The target is the bacterial TnpV protein.

Target sequence: METLAISYHEGEDGMLYPDIKAAEQTETGTLGKFGIMAREYLEENYPQRYRSLVRFGNLYPKLKEVEEEANRMLDSLMEKYLEKHRPENPNSTMEMFRIRKQGMMEAEEIIRHDLINQFH

Starting minibinder: SKEEVERALKAVVLAFNELVRAAREAKPGDYGEVIERYKDFMNAIMALVTALNRAGNMRLANAYFDLFEEALEIVEELERRKRAQ

In silico complex, binder last:
Amino acid sequence: METLAISYHEGEDGMLYPDIKAAEQTETGTLGKFGIMAREYLEENYPQRYRSLVRFGNLYPKLKEVEEEANRMLDSLMEKYLEKHRPENPNSTMEMFRIRKQGMMEAEEIIRHDLINQFH
Amino acid sequence: SKEEVERALKAVVLAFNELVRAAREAKPGDYGEVIERYKDFMNAIMALVTALNRAGNMRLANAYFDLFEEALEIVEELERRKRAQ
């Protein structure tokens, strides 16, 4: 098993299911990428506000609100991007990967500037 | 469609189980079949991502896209090891 580096679990049907990280984040109530970005931004740029939110127990609810909005923006930006950037060969797995990867990188920069860095 | 997503998800699970079988049976230094099973798995994942996009489930599509990228990184590492032999 040295070549198998994907974590997985066994289902009730006896089949093996690869783990997906986004589902784990939702189930555990932890922050995803955008929630962490918002926390780091707030802590670095508004440390008194950060400490106040921590002291009064409001940090996580606030960061979760920002994270949920960021994910809605990502969904919308990606939908528009993929409609505009269609593959020449829809059966090319690597072309589809490259298009989606580029779109996600551009969307994340927009979200950082328009949402995360405006949070205060 | 819902049916397209279900078929694609089943294909991903089946490809993953074949990948696990190949990895368990591989001898040290023999990467060929494991690499091919990873590629089958990746193709199945991208079909599922496409089906999820068509069904309007962008959040789950993104989650499986992350899995695809994880598999790709592993394939690139295994290909490197194979060439170093």
């Amino acid at each position: 098993m040295e070549t198998l580096a994907i974590s997985y679990h066994e289902g009730e049907d006896g089949m093996l299911y690869p783990d997906i990280k986004a589902a784990e984040q939702t189930e555990t109530g932890t922050l995803g990428k955008f929630g962490i970005m918002a926390r780091e931004y707030l802590e670095e740029n508004y440390p008194q506000r950060y400490r106040s939110l921590v002291r009064f127990g409001n940090l996580y609810p606030k960061l979760k609100e920002v994270e949920e909005e960021a994910n809605r923006m990502l969904d919308s930006l990606m939908e528009k991007y993929l409609e505009k950037h269609r593959p020449e060969n829809p059966n090319s797995t690597m072309e589809m990967f490259r298009i989606r990867k580029q779109g996600m990188m551009e969307a994340e920069e927009i979200i950082r500037h328009d949402l995360i860095n405006q949070f205060h | 469609s819902k049916e397209e997503v279900e078929r694609a998800l089943k294909a991903v699970v089946l490809a993953f189980n074949e990948l696990v079988r190949a990895a368990r049976e591989a001898k040290p230094g023999d990467y060929g079949e494991v690499i091919e099973r990873y590629k089958d798995f990746m193709n199945a994942i991208m079909a599922l991502v496409t089906a999820l996009n068509r069904a309007g489930n962008m959040r789950l599509a993104n989650a499986y896209f992350d899995l695809f990228e994880e598999a790709l990184e592993i394939v690139e590492e295994l290909e490197r090891r194979k060439r170093a032999q």

All structures and binding outcomes here are computed predictions, and none has been measured in an assay.

The first round gives us the binder carrying Asn62Phe, which is predicted to bind far less well than the starting design. Asn62, on helix 3, hydrogen-bonds to the target's Arg100, whereas the phenylalanine lies against target Lys33 and Met104. Binder Met46 and Val49 also lose contacts, suggesting that the whole pose has shifted. The starting design remains the running best.

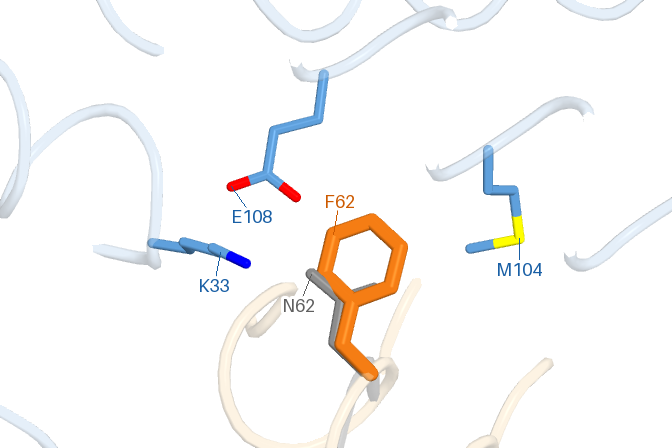
Asn62Phe near target Lys33, Met104 and Glu108, with the old binder laid onto the new pose, the old side chain gray, the new one orange and target residues blue. Dashes in these pictures mark polar contacts in a single prediction; the text follows the consensus of the predictions, so the two can differ.

With Met42His and Tyr64Phe, predicted engagement of the target fades sharply. Met42, on helix 2, only grazes the target's Thr93, and Tyr64, on helix 3, rests on its Ile20. The variant cannot be placed reliably on the target, so there are no new contacts to explain the drop.

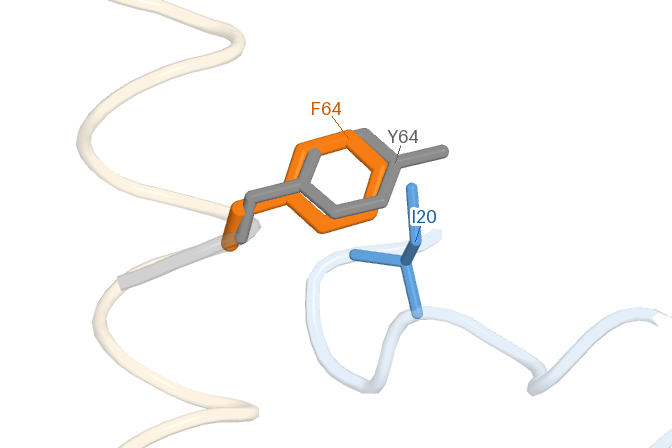
Tyr64Phe beside target Ile20.

The Phe68Val, Arg81His variant behaves in the model much like the running best. Both sites are on helix 3. Valine keeps the target's Phe97 but no longer reaches its Thr93, while His81 trades a glancing touch on target Glu2 for packing against Met1. Gains and losses may cancel, and neither substitution is kept.

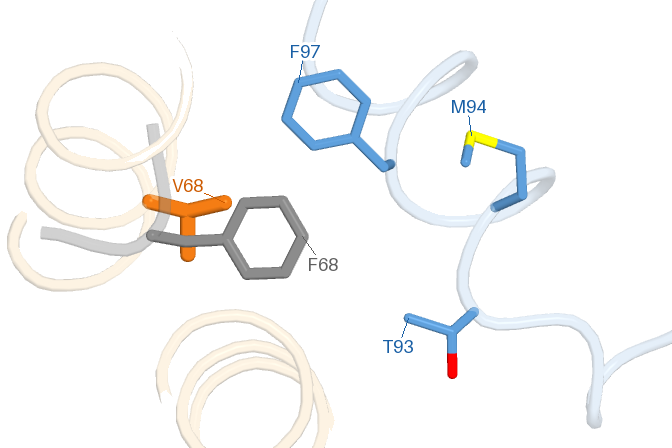
Phe68Val with target Thr93, Met94 and Phe97.

For Phe65Tyr with Leu72Gln, the model estimates a large loss of binding. Phe65 sits against the target's Phe97, Arg100, Lys101 and Met104, and Leu72, further along helix 3, covers its Met94 and Phe97. Neither replacement holds a steady contact. Adding polar groups to this greasy patch is a plausible cause, though I can't apportion the blame.

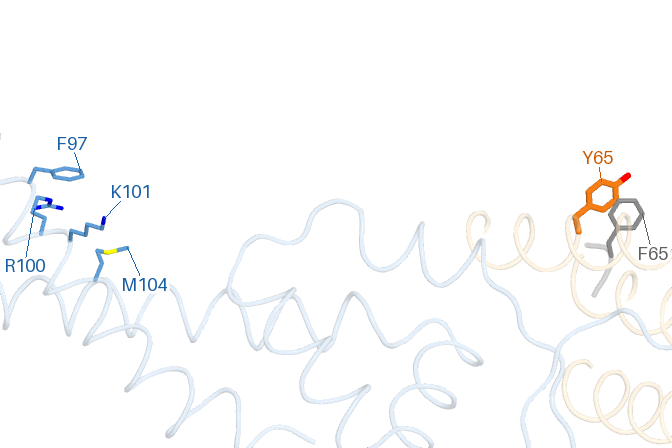
Phe65Tyr with target Phe97, Arg100, Lys101 and Met104.

Asn53Glu leaves the predicted hold on the target tighter. On helix 2, a hydrogen bond to the target's Arg100 becomes a salt bridge, and a carboxylate is a natural partner for that positive charge. Binder Arg59 and Asn62 also pick up polar contacts with target Asp75. This becomes the running best.

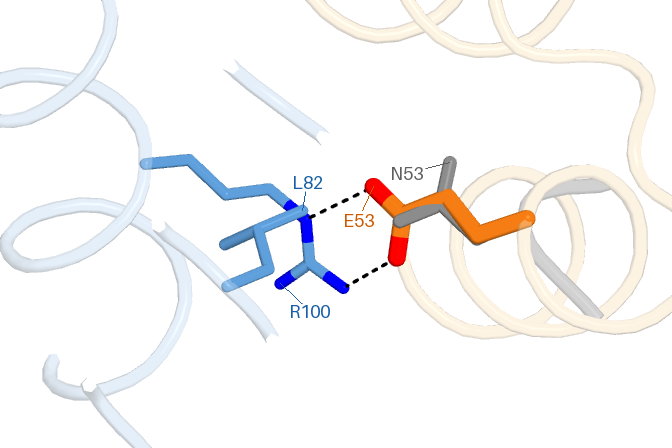
Asn53Glu with target Leu82 and Arg100.

Taken together, Glu53Tyr, Glu69Asp and Ala71Trp greatly weaken the modelled interface. They remove the charge facing the target's Arg100, shorten the acid paired with its Lys101, and put a bulky ring where alanine just brushed its Ile6. Any of these could matter, but no dependable pose emerges to tell us which.

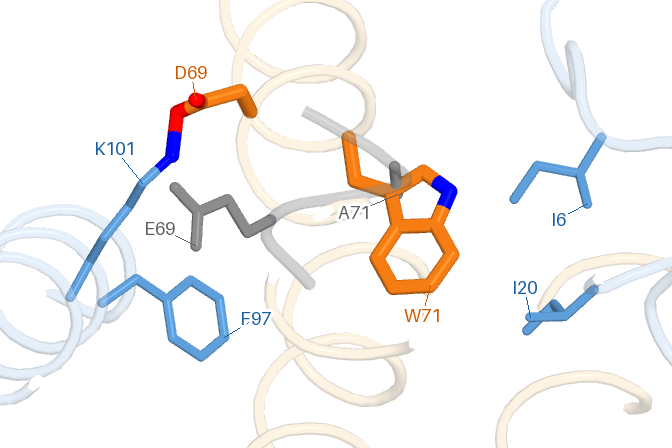
Glu69Asp and Ala71Trp with target Ile6, Ile20, Phe97 and Lys101.

Next is the binder carrying Asn43Asp, which matches the running best in predicted binding. Amide and acid both hydrogen-bond from helix 2 to the target's Thr93, so the added charge appears to matter little. The substitution is not adopted in this round.

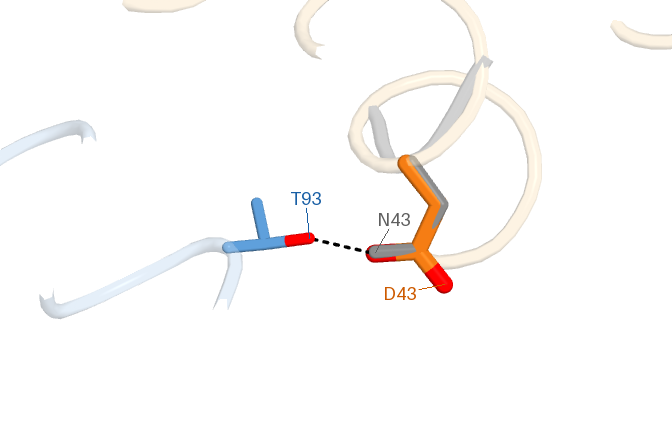
Asn43Asp beside target Thr93.

When Asp30Glu, Asn43Asp and Ile74Asn are combined, engagement likely intensifies. Loop residue 30 has no steady target contact either way, and Asp43 keeps the bond to target Thr93. On helix 3, Asn74 only skims the target's Ala5 and Ile6, where isoleucine packed, and binder Tyr38 loses a backbone hydrogen bond. The contacts don't explain the gain, but all three substitutions enter the running best.

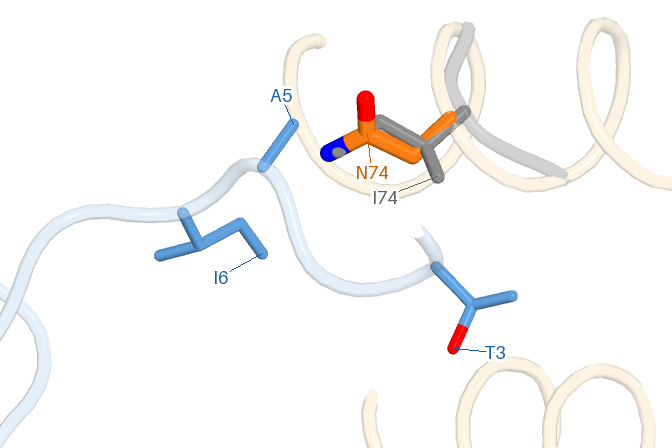
Ile74Asn with target Thr3, Ala5 and Ile6.

The Met58His, Phe65Tyr, Leu78His variant comes out as a badly compromised binder in the prediction. His58 keeps the target's Asp75 but loses its Met78 and Glu79, and His78 gives up target Thr3. Tyr65 holds its packing this time and even adds a backbone hydrogen bond. That apparently cannot offset the packing lost at both ends of helix 3, though no substitution is isolated.

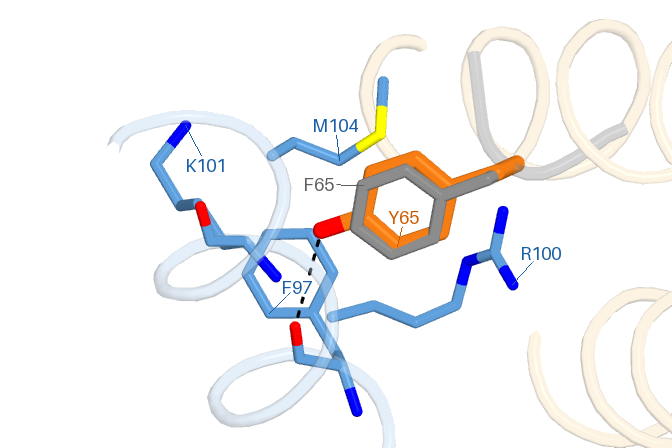
Phe65Tyr against target Phe97, Arg100, Lys101 and Met104.

The model estimates that Phe65Leu alone makes little difference to binding. Leucine still covers the target's Phe97 and Arg100, though not Lys101, and binder Asn62 and Phe68 gain packing nearby. I infer that the site needs a hydrophobic side chain more than it needs a ring. The running best keeps Phe65.

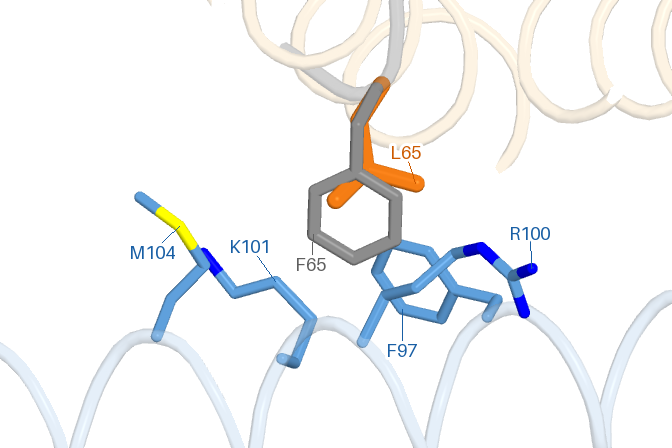
Phe65Leu with target Phe97, Arg100, Lys101 and Met104.

Phe16Leu, Glu70Tyr and Arg81Lys leave the computed hold looser. Phe16, on helix 1, spans the target's Ile6, Tyr8, Leu16, Tyr17 and Pro18, and leucine falls short of Ile6 and Tyr8. Tyr70 adds packing on target Ala5, while Lys81 loses a marginal contact. The poorly filled hydrophobic site is my main suspect, although the three came together.

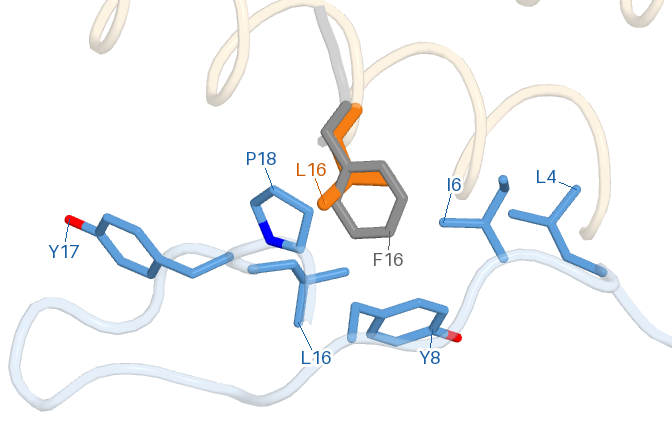
Phe16Leu with target Leu4, Ile6, Tyr8, Leu16, Tyr17 and Pro18.

With Phe41Leu and Asn62Phe, the model says the interface strengthens. Phe62 trades a hydrogen bond to the target's Asp75 for a broad seat on its Leu74, Asp75, Met78 and Met104, a largely nonpolar surface that suits a ring. On helix 2, Leu41 withdraws from target Pro18 and only brushes Ile6, while binder Tyr38 regains its bond to target Thr3.

Asn62Phe fared very differently in the first round, so its effect seems to depend on Leu41, the intervening substitutions, or both. The pair joins the running best.

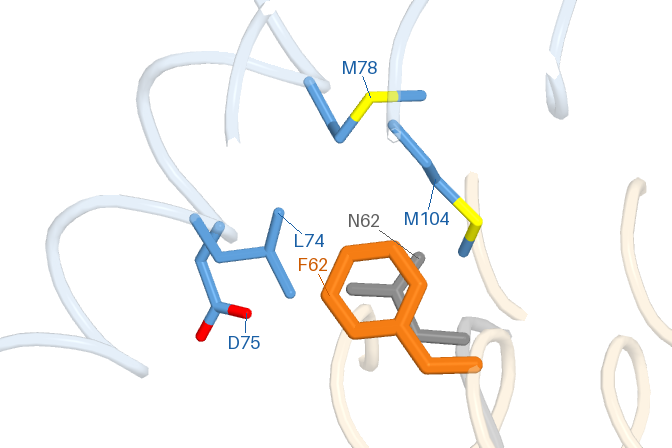
Asn62Phe with target Leu74, Asp75, Met78 and Met104.

The binder carrying Val13Ser and Phe65Trp is predicted to underperform the running best. On helix 1, serine keeps the target's Tyr17 but loses its Met15. Tryptophan, despite its size, loses target Met104, and binder Glu69 stops packing on target Lys101. Either a thinner contact at 13 or an awkward fit at 65 could be responsible.

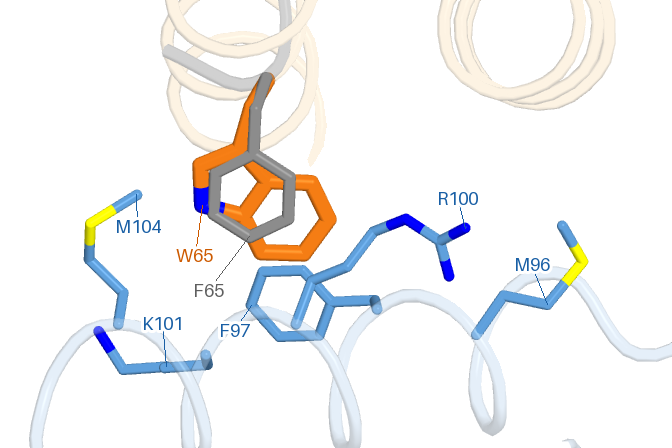
Phe65Trp with target Met96, Phe97, Arg100, Lys101 and Met104.

With Asn17Arg and Met46Leu, engagement likely fades. Asn17, on helix 1, hydrogen-bonds to the backbone of the target's Leu16, whereas arginine only leans on its Met15. Met46, on helix 2, lies across target Thr93, Met96 and Phe97, and the shorter, branched leucine misses Phe97. Both losses could contribute.

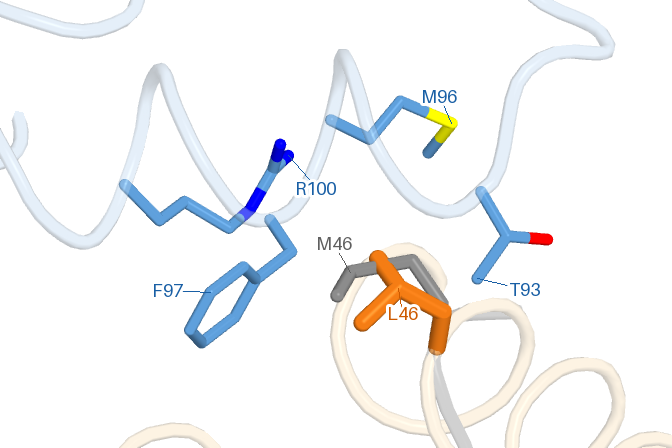
Met46Leu with target Thr93, Met96, Phe97 and Arg100.

The Met46Gln, Leu72Val variant also behaves as a poorer binder in the model. Glutamine gains a hydrogen bond to the target's Arg100 but lets go of its Phe97, and valine makes no steady contact where leucine covered target Met94 and Phe97. The new polar bond seems a poor exchange for that hydrophobic cover.

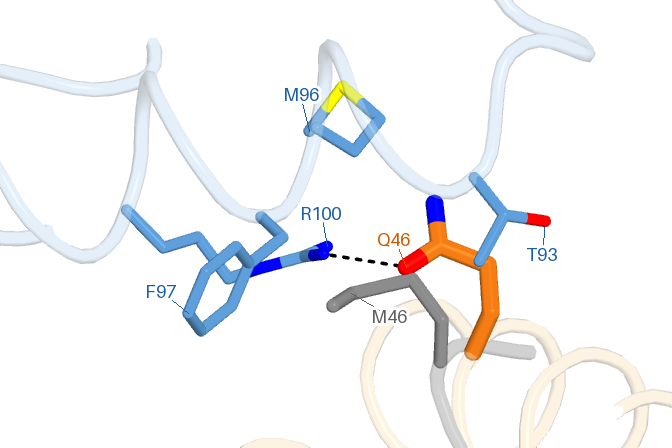
Met46Gln with target Thr93, Met96, Phe97 and Arg100.

Asp43Ser is estimated to leave binding about the same. Serine gives up the hydrogen bond to the target's Thr93 and only just reaches that residue, which suggests the bond contributes little. The running best retains Asp43.

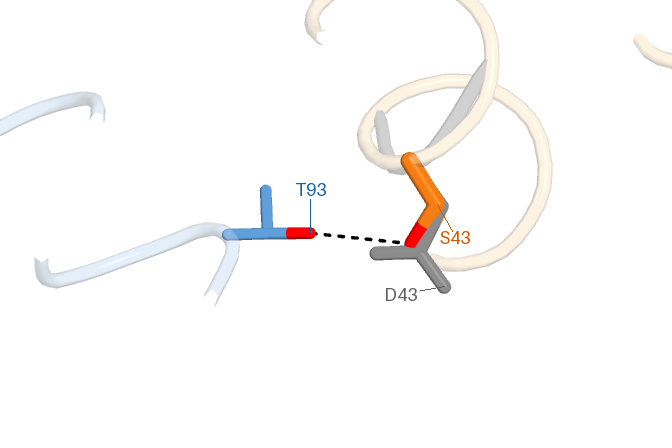
Asp43Ser beside target Thr93.

Met46Phe leaves the predicted hold much looser. The ring lies on the target's Thr93, Met96 and Arg100 but misses Phe97, and binder Asp43 and Glu53 lose contacts with target Thr93 and Leu82. Here the substitution stands alone. Leucine, glutamine and phenylalanine all miss Phe97, so methionine's slender, flexible reach is probably what this site needs.

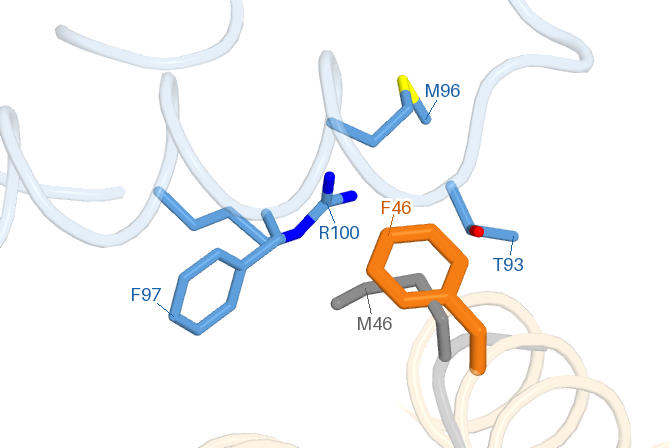
Met46Phe with target Thr93, Met96, Phe97 and Arg100.

Tyr64Phe, Phe65Glu and Glu69Arg together severely weaken the modelled interface. Phe64 still rests on the target's Ile20. Glu65 forms a salt bridge to target Arg100 but loses Lys101 and Met104, and Arg69 forfeits the salt bridge to Lys101. Putting an acid in a hydrophobic seat and a positive charge near a lysine are both plausible costs.

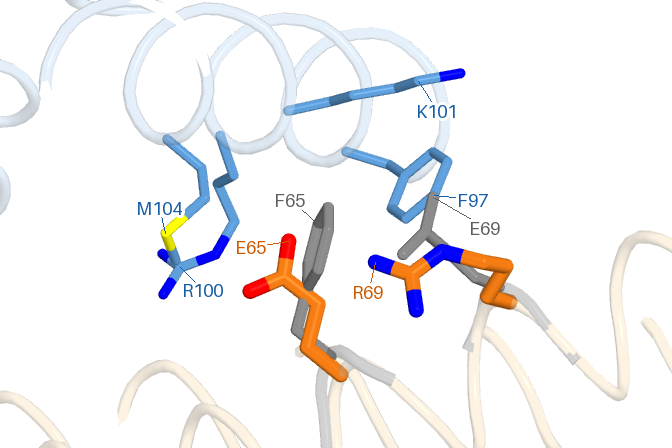
Phe65Glu and Glu69Arg with target Phe97, Arg100, Lys101 and Met104.

The binder carrying Asn17Tyr, Met42Asn and Phe62Trp falls below the running best in predicted binding. Tyr17 packs on the target's Met15 and Leu16 without the backbone hydrogen bond, and Asn42 stays marginal. Trp62 loses target Asp75, while binder Phe65 slips off target Met104. The larger ring may crowd its neighbour, though the lost bond could matter as much.

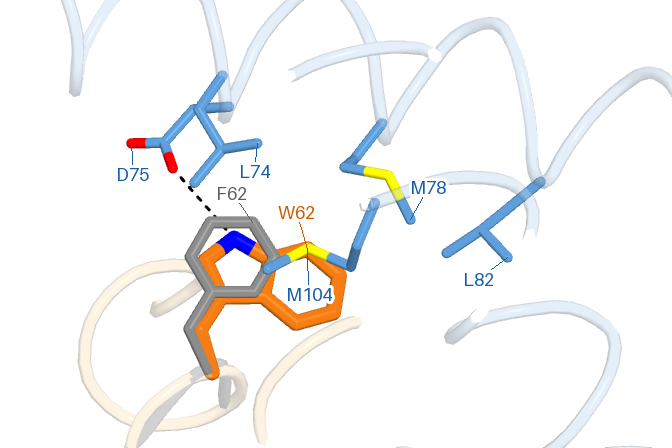
Phe62Trp with target Leu74, Asp75, Met78, Leu82 and Met104.

The best design overall is therefore the one from round twelve, carrying Asp30Glu, Phe41Leu, Asn43Asp, Asn53Glu, Asn62Phe and Ile74Asn. It is predicted to bind far better than the start, with a confidently modelled interface.

Final sequence: SKEEVERALKAVVLAFNELVRAAREAKPGEYGEVIERYKDLMDAIMALVTALERAGNMRLAFAYFDLFEEALENVEELERRKRAQ

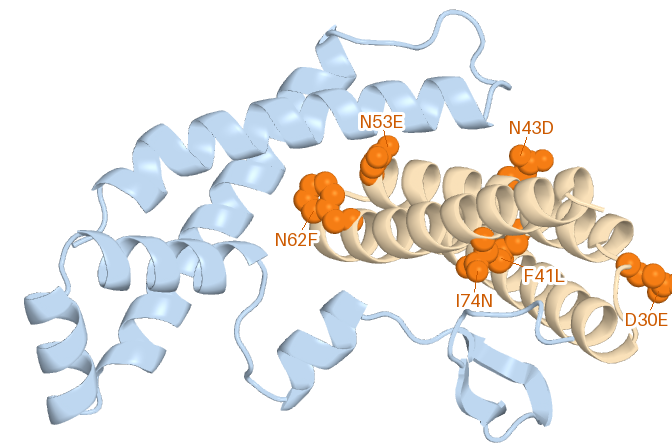
The whole final complex, with the target pale blue, the binder pale orange and side chains that differ from the start as orange spheres.

The predictions favor a binder that grips two regions of TnpV. On the target's N-terminal strands and loops, they favor a large aromatic at binder position 16, flanked by Val13 and by Asn17 with its bond to the target's Leu16 backbone. Binder Tyr38 and Tyr64 add contacts in this region. These preferences are tentative, since none was tested alone.

On the target's helices, they favor hydrophobic cover around Phe97 and Met104: a flexible methionine at binder position 46, phenylalanine or leucine at 65, and leucine at 72. Phenylalanine at 62 extends that cover to target Leu74 and Met78, but is favored only alongside the other retained substitutions. Glutamates at binder positions 53 and 69 pair with target Arg100 and Lys101, the evidence being cleanest for 53. Position 43 accepts any of the small polar side chains tried.

What the predictions disfavor is a ring at 46 and, less certainly because the substitutions came in groups, polar groups at 65 or 72, tryptophan at 62 or 65, and losing either glutamate. A new hydrogen bond or salt bridge seems not to repay the loss of packing around the target's Phe97 and Met104.